# Point mutations in a nanobody against a DNA repair methyltransferase

The target was methylated-DNA--protein-cysteine methyltransferase from the Terrabacteria group.

Target sequence: MDGAGFQGRVAAAVAAIPPGTVSTYGEVAVEAGFTTGASRAVGNVLQRVEGLPWWRVVTASGRLVPGLEERHAQLLRAEGVALSAGRVGLPGARRPASSARPPAGEHR

Starting nanobody (the binder), numbered sequentially like the target: QVQLQESGGGLVQAGGSLRLSCAASGNIFSDYVVGWYRQAPGKEREFVAGILRRSTSYADSVKGRFTISRDNAKNTVYLQMNSLKPEDTAVYYCAARRPNGDDTYWGQGTQVTVSS

This is the structural model for those sequences.
């Protein structure tokens, strides 16, 4: 029932991320007053609300938006954020166990 | 759960055009990046194009020739492929991926063959 309230709080949290810095989806959820369990819903808000600096939000492993990596990286580099192997390096971040790229083989 | 169905593949002569369609179950296009990937024999699957809202991204090899678009009323994403070359021959897969999650859904693939 509080969808407009959730959306508004997430939008405010994202808008507050300074240029040249990043936050994770989970960190945005907590900053907005929710739990890290709301991380997926944060992603939905970033796509639905125009004008948000969505490129400043990455996964806990520093991964960019799948299928938009080139555009995402371009926006981050324009703000001086360094990328390594297509990811933002996050101090203390959990390392991915394997590549999050599309699978090399057949999958259904 | 997301189910994807590709269509529009086939045999075409070099210089020709095809339009691929990816129809999805449910309303996925507000929450997922929808993309096209392709895999030629003996090669790894590679990114072709992706779309989320008004943002698009293209592989360098297809820029200026391919256009990704969507029709929210039909819950369908299209890949318009113009000026086709033999090197575009591949199985083309539609994928739907969450920006912040590991969820990826793949279609079954559609063969595109471009003859000289």
């Amino acid at each position: 029932m509080d969808g407009a309230g959730f959306q508004g709080r997430v939008a405010a949290a994202v808008a507050a991320i300074p240029p040249g810095t990043v936050s994770t989806y989970g960190e945005v959820a907590v900053e907005a007053g929710f739990t890290t369990g709301a991380s997926r819903a944060v992603g939905n808000v970033l796509q639905r609300v125009e004008g948000l600096p969505w490129w400043r939000v990455v996964t806990a492993s520093g991964r960019l938006v799948p299928g938009l990596e080139e555009r995402h990286a371009q926006l981050l580099r324009a703000e001086g954020v360094a990328l390594s192997a297509g990811r933002v390096g996050l101090p203390g971040a959990r390392r991915p166990a394997s590549s999050a790229r599309p699978p090399a083989g057949e999958h259904r | 759960q997301v189910q994807l169905q590709e269509s529009g593949g086939g045999l075409v002569q070099a210089g020709g055009s095809l339009r691929l369609s990816c129809a999805a179950s449910g309303n996925i296009f507000s929450d997922y990046v929808v993309g096209w990937y392709r895999q030629a024999p003996g090669k790894e699957r590679e990114f072709v194009a992706g779309i989320l809202r008004r943002s698009t991204s293209y592989a360098d090899s297809v820029k200026g020739r391919f256009t990704i678009s969507r029709d929210n009323a039909k819950n369908t994403v299209y890949l318009q492929m113009n000026s086709l070359k033999p090197e575009d021959t591949a199985v083309y897969y539609c994928a739907a991926r969450r920006p912040n999650g590991d969820d990826t859904y793949w279609g079954q693939g559609t063969q595109v063959t471009v003859s000289s």

All structures and outcomes described here were computed, and none was measured.

## 1. L52E

Relative to the starting design, which served as the parent, the CDR2 mutant L52E probably bound far worse. Binder L52 had rested against target Q47 and L68, whereas the mutant could not be placed reliably on the target. A likely reason was that glutamate put a charge, which is costly to strip of water, where a hydrophobic side chain had covered a target leucine.

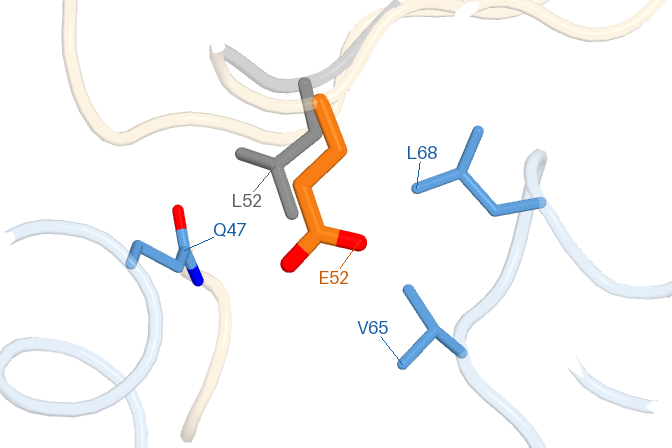
L52E laid onto the parent's pose beside target Q47, V65 and L68, with the old side chain gray, the new one orange and target residues blue. These views use one predicted model apiece and draw its polar contacts as dashes; the text follows the consensus of the predictions, so the two can differ.

## 2. R53D

Upon mutation R53D in CDR2, the complex was predicted to form far less readily. Binder R53 had lain along target Q47, R48 and E50, with a hydrogen bond to the Q47 backbone and a salt bridge to E50. No dependable pose emerged for the mutant. Aspartate was probably repelled by E50, and was poorly suited to donating a hydrogen bond to the backbone.

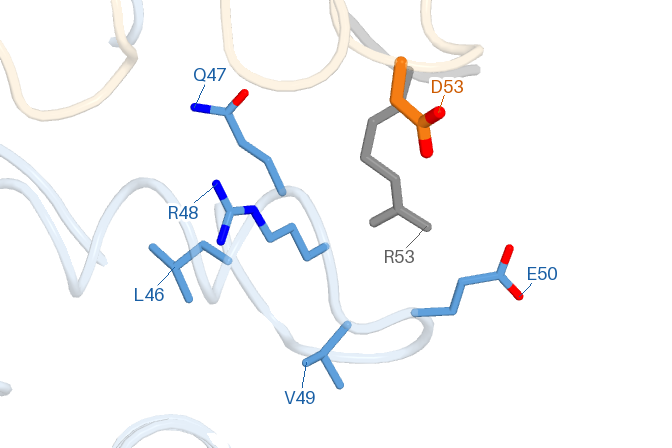
R53D laid onto the parent's pose, with target L46, Q47, R48, V49 and E50.

## 3. D102G

Judged against the parent, D102G in CDR3 conferred diminished binding in the prediction. Binder D102 had only grazed target R63, yet the mutant's position on the target became uncertain. So marginal a contact hardly explained the loss. Glycine may instead have made the loop too flexible to hold its binding shape.

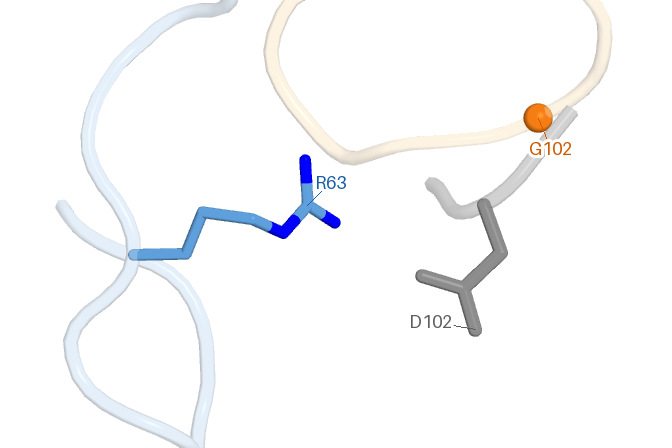
D102G with target R63.

## 4. D31N

With D31N in CDR1, the complex was expected to be about as stable as before. Binder D31 had touched target N44 and formed a salt bridge with R48. Asparagine gave up both, but its backbone made a hydrogen bond to target Q47. Either the exchange was even or the salt bridge had contributed little, as is common for ion pairs exposed to water. The mutation was not retained.

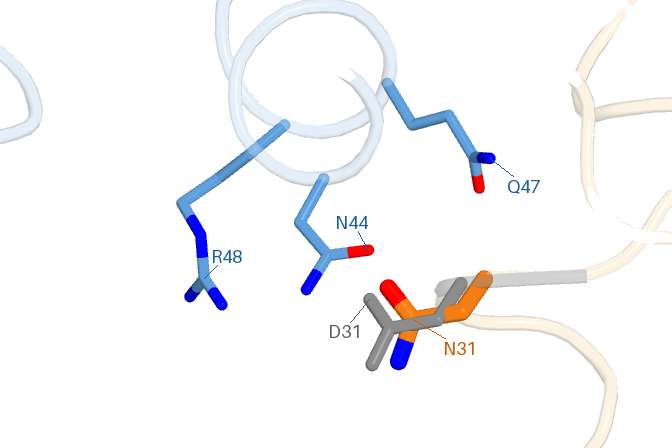
D31N with target N44, Q47 and R48.

## 5. P99W

Introducing P99W into CDR3 gave looser predicted binding. Binder P99 had nestled against target Q47 and V65, but the tryptophan mutant had no well-defined pose. The broad, rigid indole ring was probably too bulky for the space available.

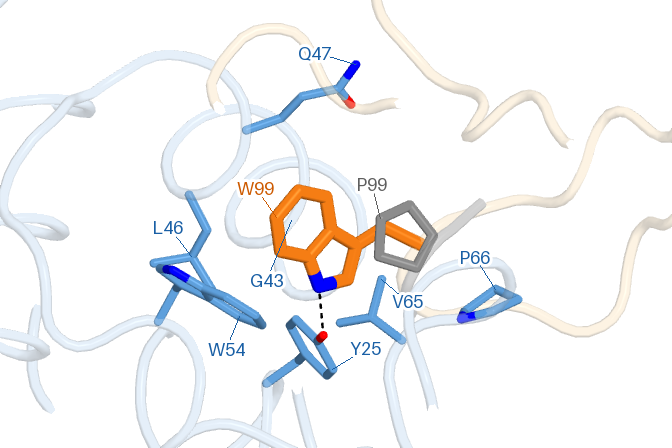
P99W with target Y25, G43, L46, Q47, W54, V65 and P66.

## 6. S57M

Carrying S57M in CDR2, the binder was computed to engage the target far less readily. Binder S57 had sat against target L68, and no reliable arrangement was found with methionine. Although methionine usually makes a good neighbor for leucine, this spot apparently lacked room for a longer side chain.

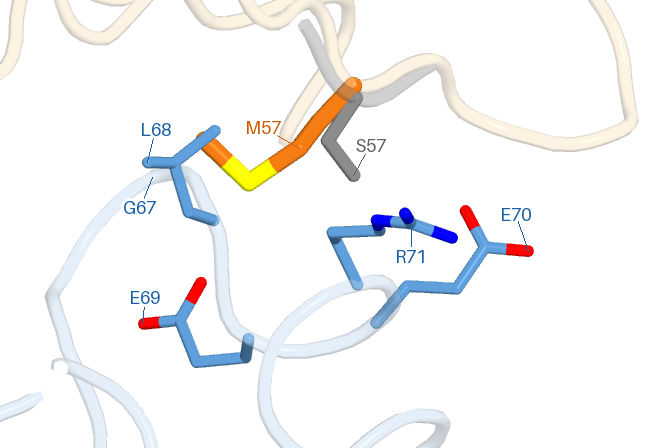
S57M laid onto the parent's pose, with target G67, L68, E69, E70 and R71.

## 7. R98E

Relative to the parent, the CDR3 mutant R98E probably bound far worse. Binder R98 had lain against target R40 despite their like charges. Glutamate might have been expected to turn this repulsion into a salt bridge, but the mutant had no convincing pose. Arginine's long side chain and hydrogen bond donors may have been worth more than a complementary charge.

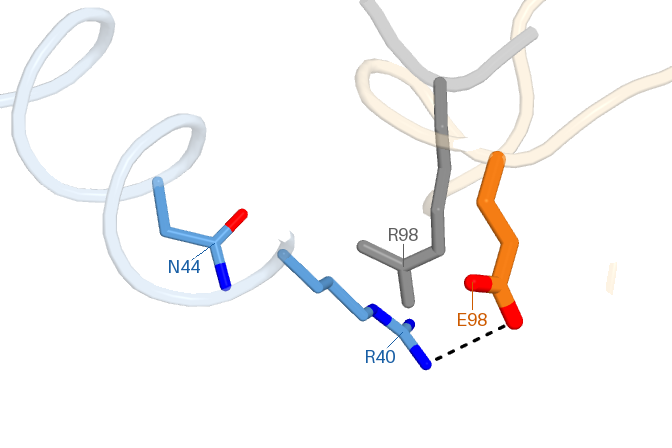
R98E with target R40 and N44.

## 8. R97F

Upon mutation R97F in CDR3, the modelled complex formed far less readily. Binder R97 had leaned on target P66, whereas the mutant's placement was unresolved. Aromatic rings often stack well on proline, so this contact alone did not explain the result. The rigid ring may have fitted poorly or disturbed the base of the loop.

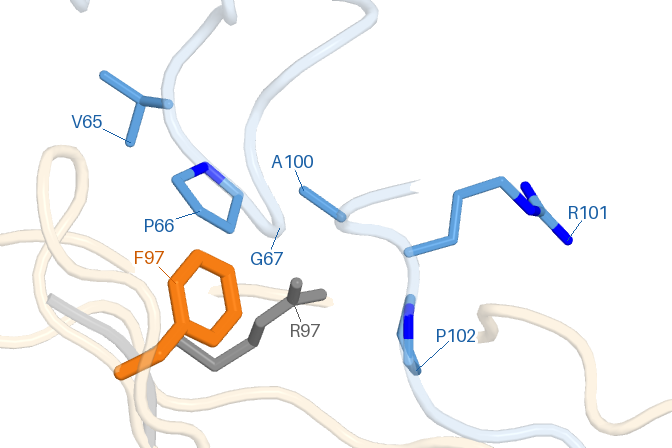
R97F laid onto the parent's pose, with target V65, P66, G67, A100, R101 and P102.

## 9. R53Q

Judged against the parent, R53Q conferred improved predicted binding. Glutamine lost arginine's salt bridge with target E50 and its contact with R48, but stayed against Q47 and E50. It kept the hydrogen bond to the Q47 backbone and added one to the L46 backbone. Elsewhere, binder P99 came into contact with target G43.

Together with R53D, this suggested that the position needed a hydrogen bond donor with sufficient reach more than it needed a positive charge. The R53Q mutant became the parent.

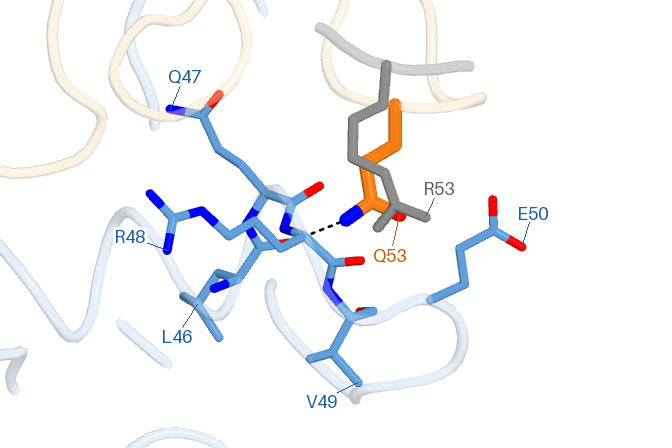
R53Q with target L46, Q47, R48, V49 and E50.

## 10. Y32A

Once the binder acquired Y32A in CDR1, the complex was expected to be less stable. Binder Y32 had made only glancing contact with target Q47. The alanine backbone formed a hydrogen bond to that residue, but binder P99 lost its own contact with Q47. The tyrosine ring may therefore have helped indirectly, by bracing CDR3.

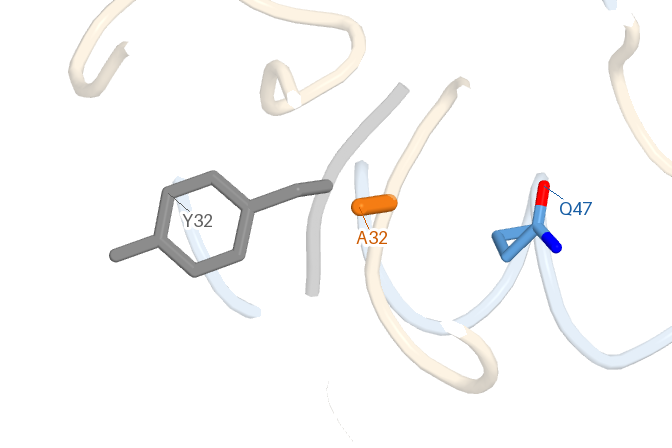
Y32A with target Q47.

## 11. N100D

Introducing N100D into CDR3 gave tighter predicted binding. In the parent, binder N100 had touched target Y25 and made a hydrogen bond to the S39 backbone. Aspartate lost that bond, stayed against Y25 and gained contact with R40. Binder R98 also acquired a hydrogen bond to the target R40 backbone.

A negative charge may have suited these arginine-rich surroundings, although D100 made no salt bridge with the target, and the gain could equally have come from a better-seated loop. This mutant, carrying R53Q and N100D, became the parent.

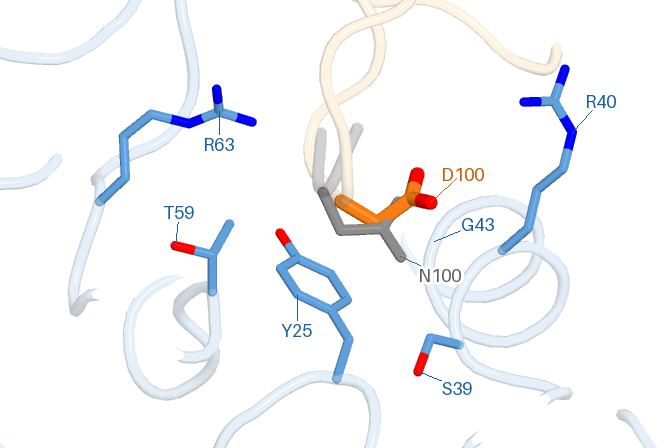
N100D with target Y25, S39, R40, G43, T59 and R63.

## 12. P99E

Carrying P99E, the binder was predicted to engage the target far less readily. Binder P99 had by now settled among target Y25, G43 and V65, with a hydrogen bond from its backbone to Y25. The glutamate mutant could not be positioned with any certainty. This largely nonpolar site probably offered nothing to compensate for burying a carboxylate.

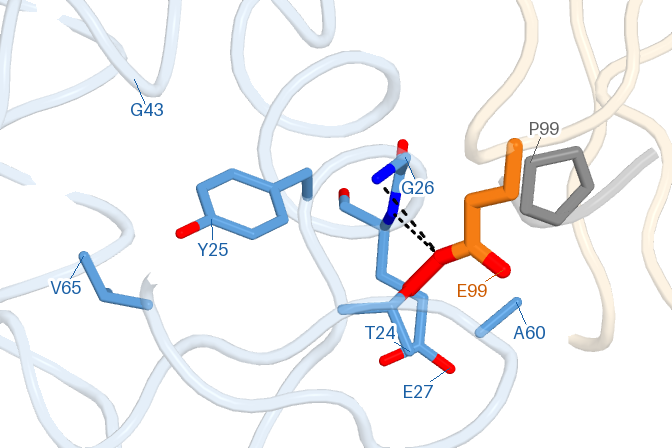
P99E with target T24, Y25, G26, E27, G43, A60 and V65.

## 13. S30L

Relative to the parent, the CDR1 mutant S30L probably bound about the same. Binder S30 had skirted target Q47 and R48, and leucine only brushed Q47. With little surface to cover, the added hydrophobic bulk apparently brought no benefit, and serine was kept.

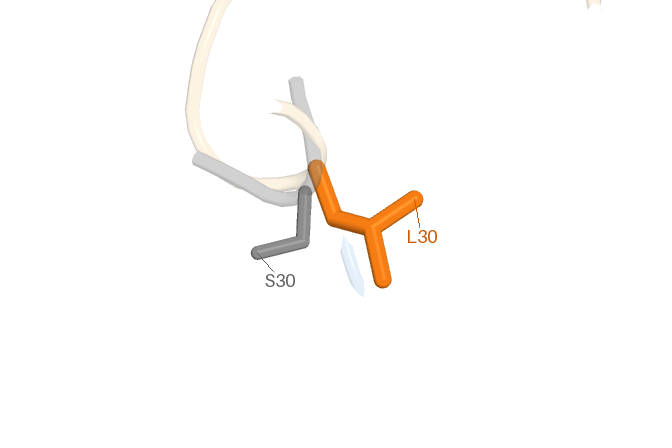
S30L, with no target residue near enough to be drawn.

## 14. P99M

Upon mutation P99M, the complex was computed to form more readily. Methionine preserved proline's contacts with target Y25 and V65, and exchanged the one with G43 for contacts with L46 and Q47. Its backbone kept the hydrogen bond to Y25 and gained one to target R63.

The three substitutions here pointed to a site that accepted a flexible, nonpolar chain but neither a bulky ring nor a negative charge. Replacing proline also freed a backbone NH, which may have helped, though it had not been enough with tryptophan or glutamate. P99M joined R53Q and N100D in the new parent.

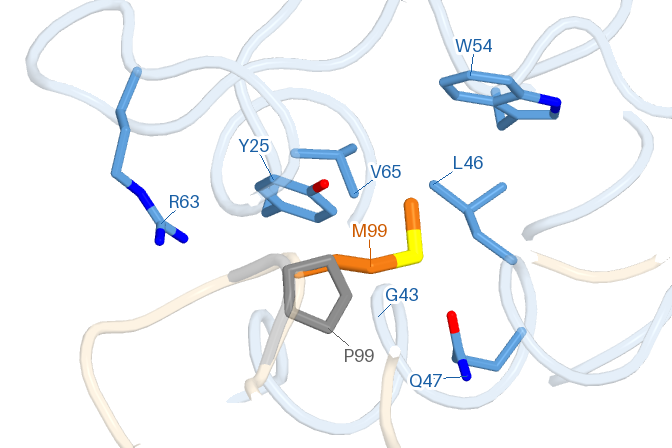
P99M with target Y25, G43, L46, Q47, W54, R63 and V65.

## 15. D102P

Judged against the parent, D102P conferred improved binding in the model. Like aspartate, binder P102 only skimmed target R63, so direct contacts did not account for the gain. Proline restricts the backbone while glycine frees it, and their opposite effects here suggested that a stiffer CDR3 paid a smaller entropic cost on binding. D102P was carried forward with the three earlier mutations.

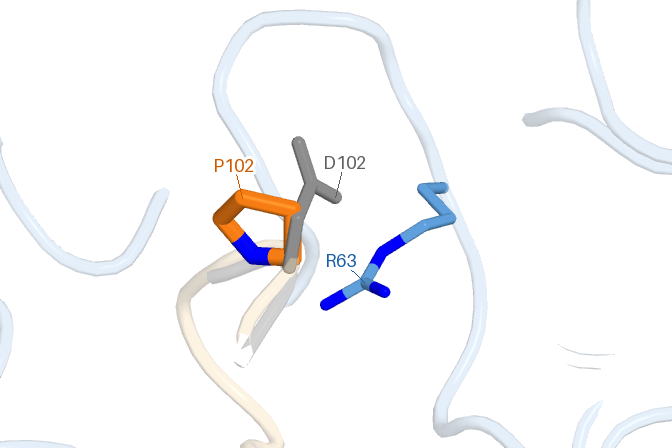
D102P with target R63, the previous binder laid onto the new pose.

## 16. S57R

With S57R, the complex was expected to be far less stable. Binder S57 had still been resting against target L68, and the arginine mutant yielded no trustworthy pose. As with methionine, crowding was a plausible cause, and any attraction to nearby target E70 evidently failed to offset it.

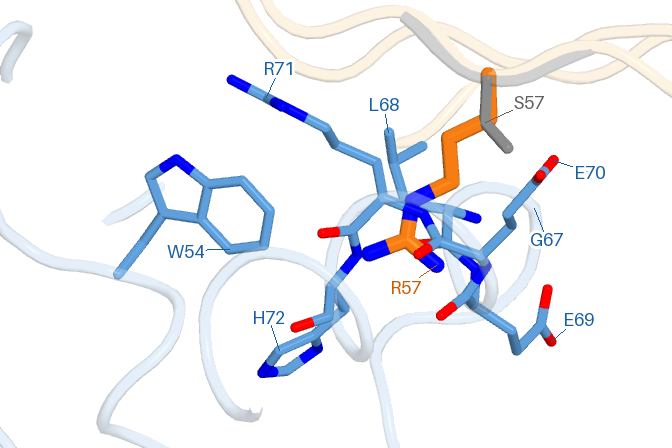
S57R laid onto the parent's pose, with target W54, G67, L68, E69, E70, R71 and H72.

## 17. Y58D

Introducing Y58D into CDR2 left predicted binding roughly steady. Both tyrosine and aspartate at binder position 58 made only marginal contact with target E70. The side chain was probably too peripheral for either the lost ring or the added charge to matter. The parent was unchanged.

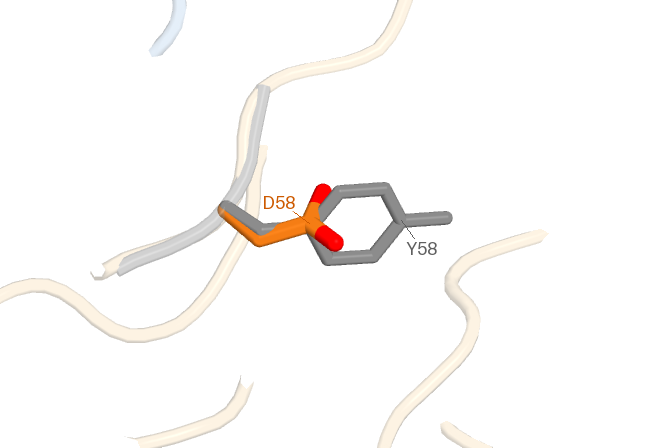
Y58D, with no target residue within drawing range.

## 18. S57I

Carrying S57I, the binder was modelled as engaging the target far less readily. Isoleucine kept serine's contact with target L68 and also reached E70 and R71. Binder D31 gained contact and a salt bridge with target R40, and binder M99 met target G43. However, binder K63 lost its salt bridge with target E70, and binder R98 lost its hydrogen bonds to target N44 and the R40 backbone.

The branched side chain appeared to have pushed the binder into a poorer position despite the new contacts. All three larger residues at position 57 were thus consistent with a tight limit on size.

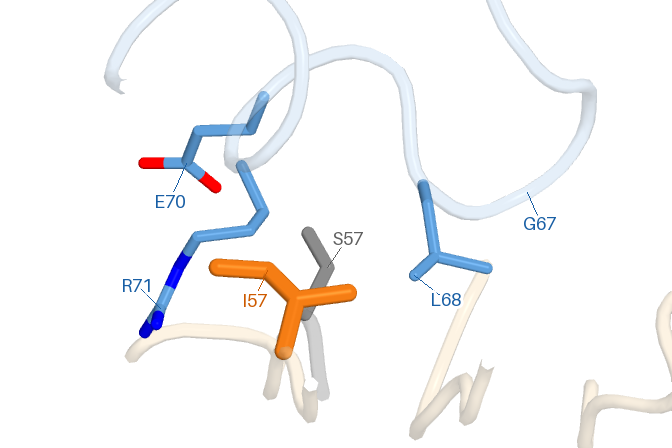
S57I with target G67, L68, E70 and R71.

## 19. D100S

Relative to the parent, D100S probably bound about the same. Serine retained aspartate's contacts with target Y25 and S39, but not with R40. Binder Y32 lost a hydrogen bond to target R40, and binder R98 lost those to target N44 and the R40 backbone. In exchange, binder D31 met target R40, binder M99 met target G43, and binder R70 formed a hydrogen bond to target Q47.

These changes apparently balanced, indicating that a negative charge at position 100 was not essential in this parent. Aspartate was kept.

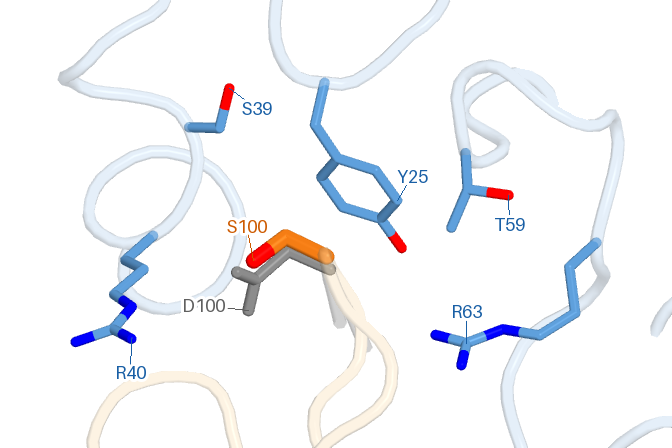
D100S with target Y25, S39, R40, T59 and R63.

## The resulting design

The best design combined R53Q, P99M, N100D and D102P. It was predicted to bind far better than the starting nanobody, and its interface was modelled with confidence.

Final sequence: QVQLQESGGGLVQAGGSLRLSCAASGNIFSDYVVGWYRQAPGKEREFVAGILQRSTSYADSVKGRFTISRDNAKNTVYLQMNSLKPEDTAVYYCAARRMDGPDTYWGQGTQVTVSS

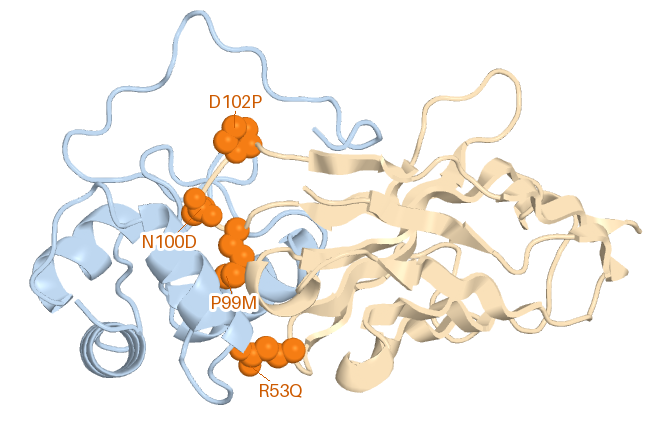
The whole final complex, with the target pale blue, the binder pale orange and the side chains that differ from the start as orange spheres.

## What the target favored

The predictions favored an interface carried mainly by CDR2 and CDR3. In CDR2, they preferred hydrophobic leucine at position 52, against target W54 and L68, and small serine at 57, beside target L68. Position 53 did best with neutral glutamine, which in the final complex made hydrogen bonds to the backbone of target L46, Q47 and V49.

In CDR3, they favored flexible, nonpolar methionine at 99, among target Y25, L46, Q47 and V65. Arginine was preferred at 97, against target P66, and at 98, bonded to target R40 and N44, although only one alternative was tried at each. Position 100 accepted a small polar residue, either aspartate or serine. Proline at 102 and tyrosine at CDR1 position 32 were also favored, perhaps for supporting the loop's shape, while positions 30, 31 and 58 tolerated the changes tried.

The predictions argued against acidic residues at binder positions 52, 53, 98 and 99, larger side chains at 57, bulky rings at 97 and 99, and glycine at 102. Overall, they favored close fit and hydrogen bonds to the target's backbone over simply adding bulk or pairing opposite charges.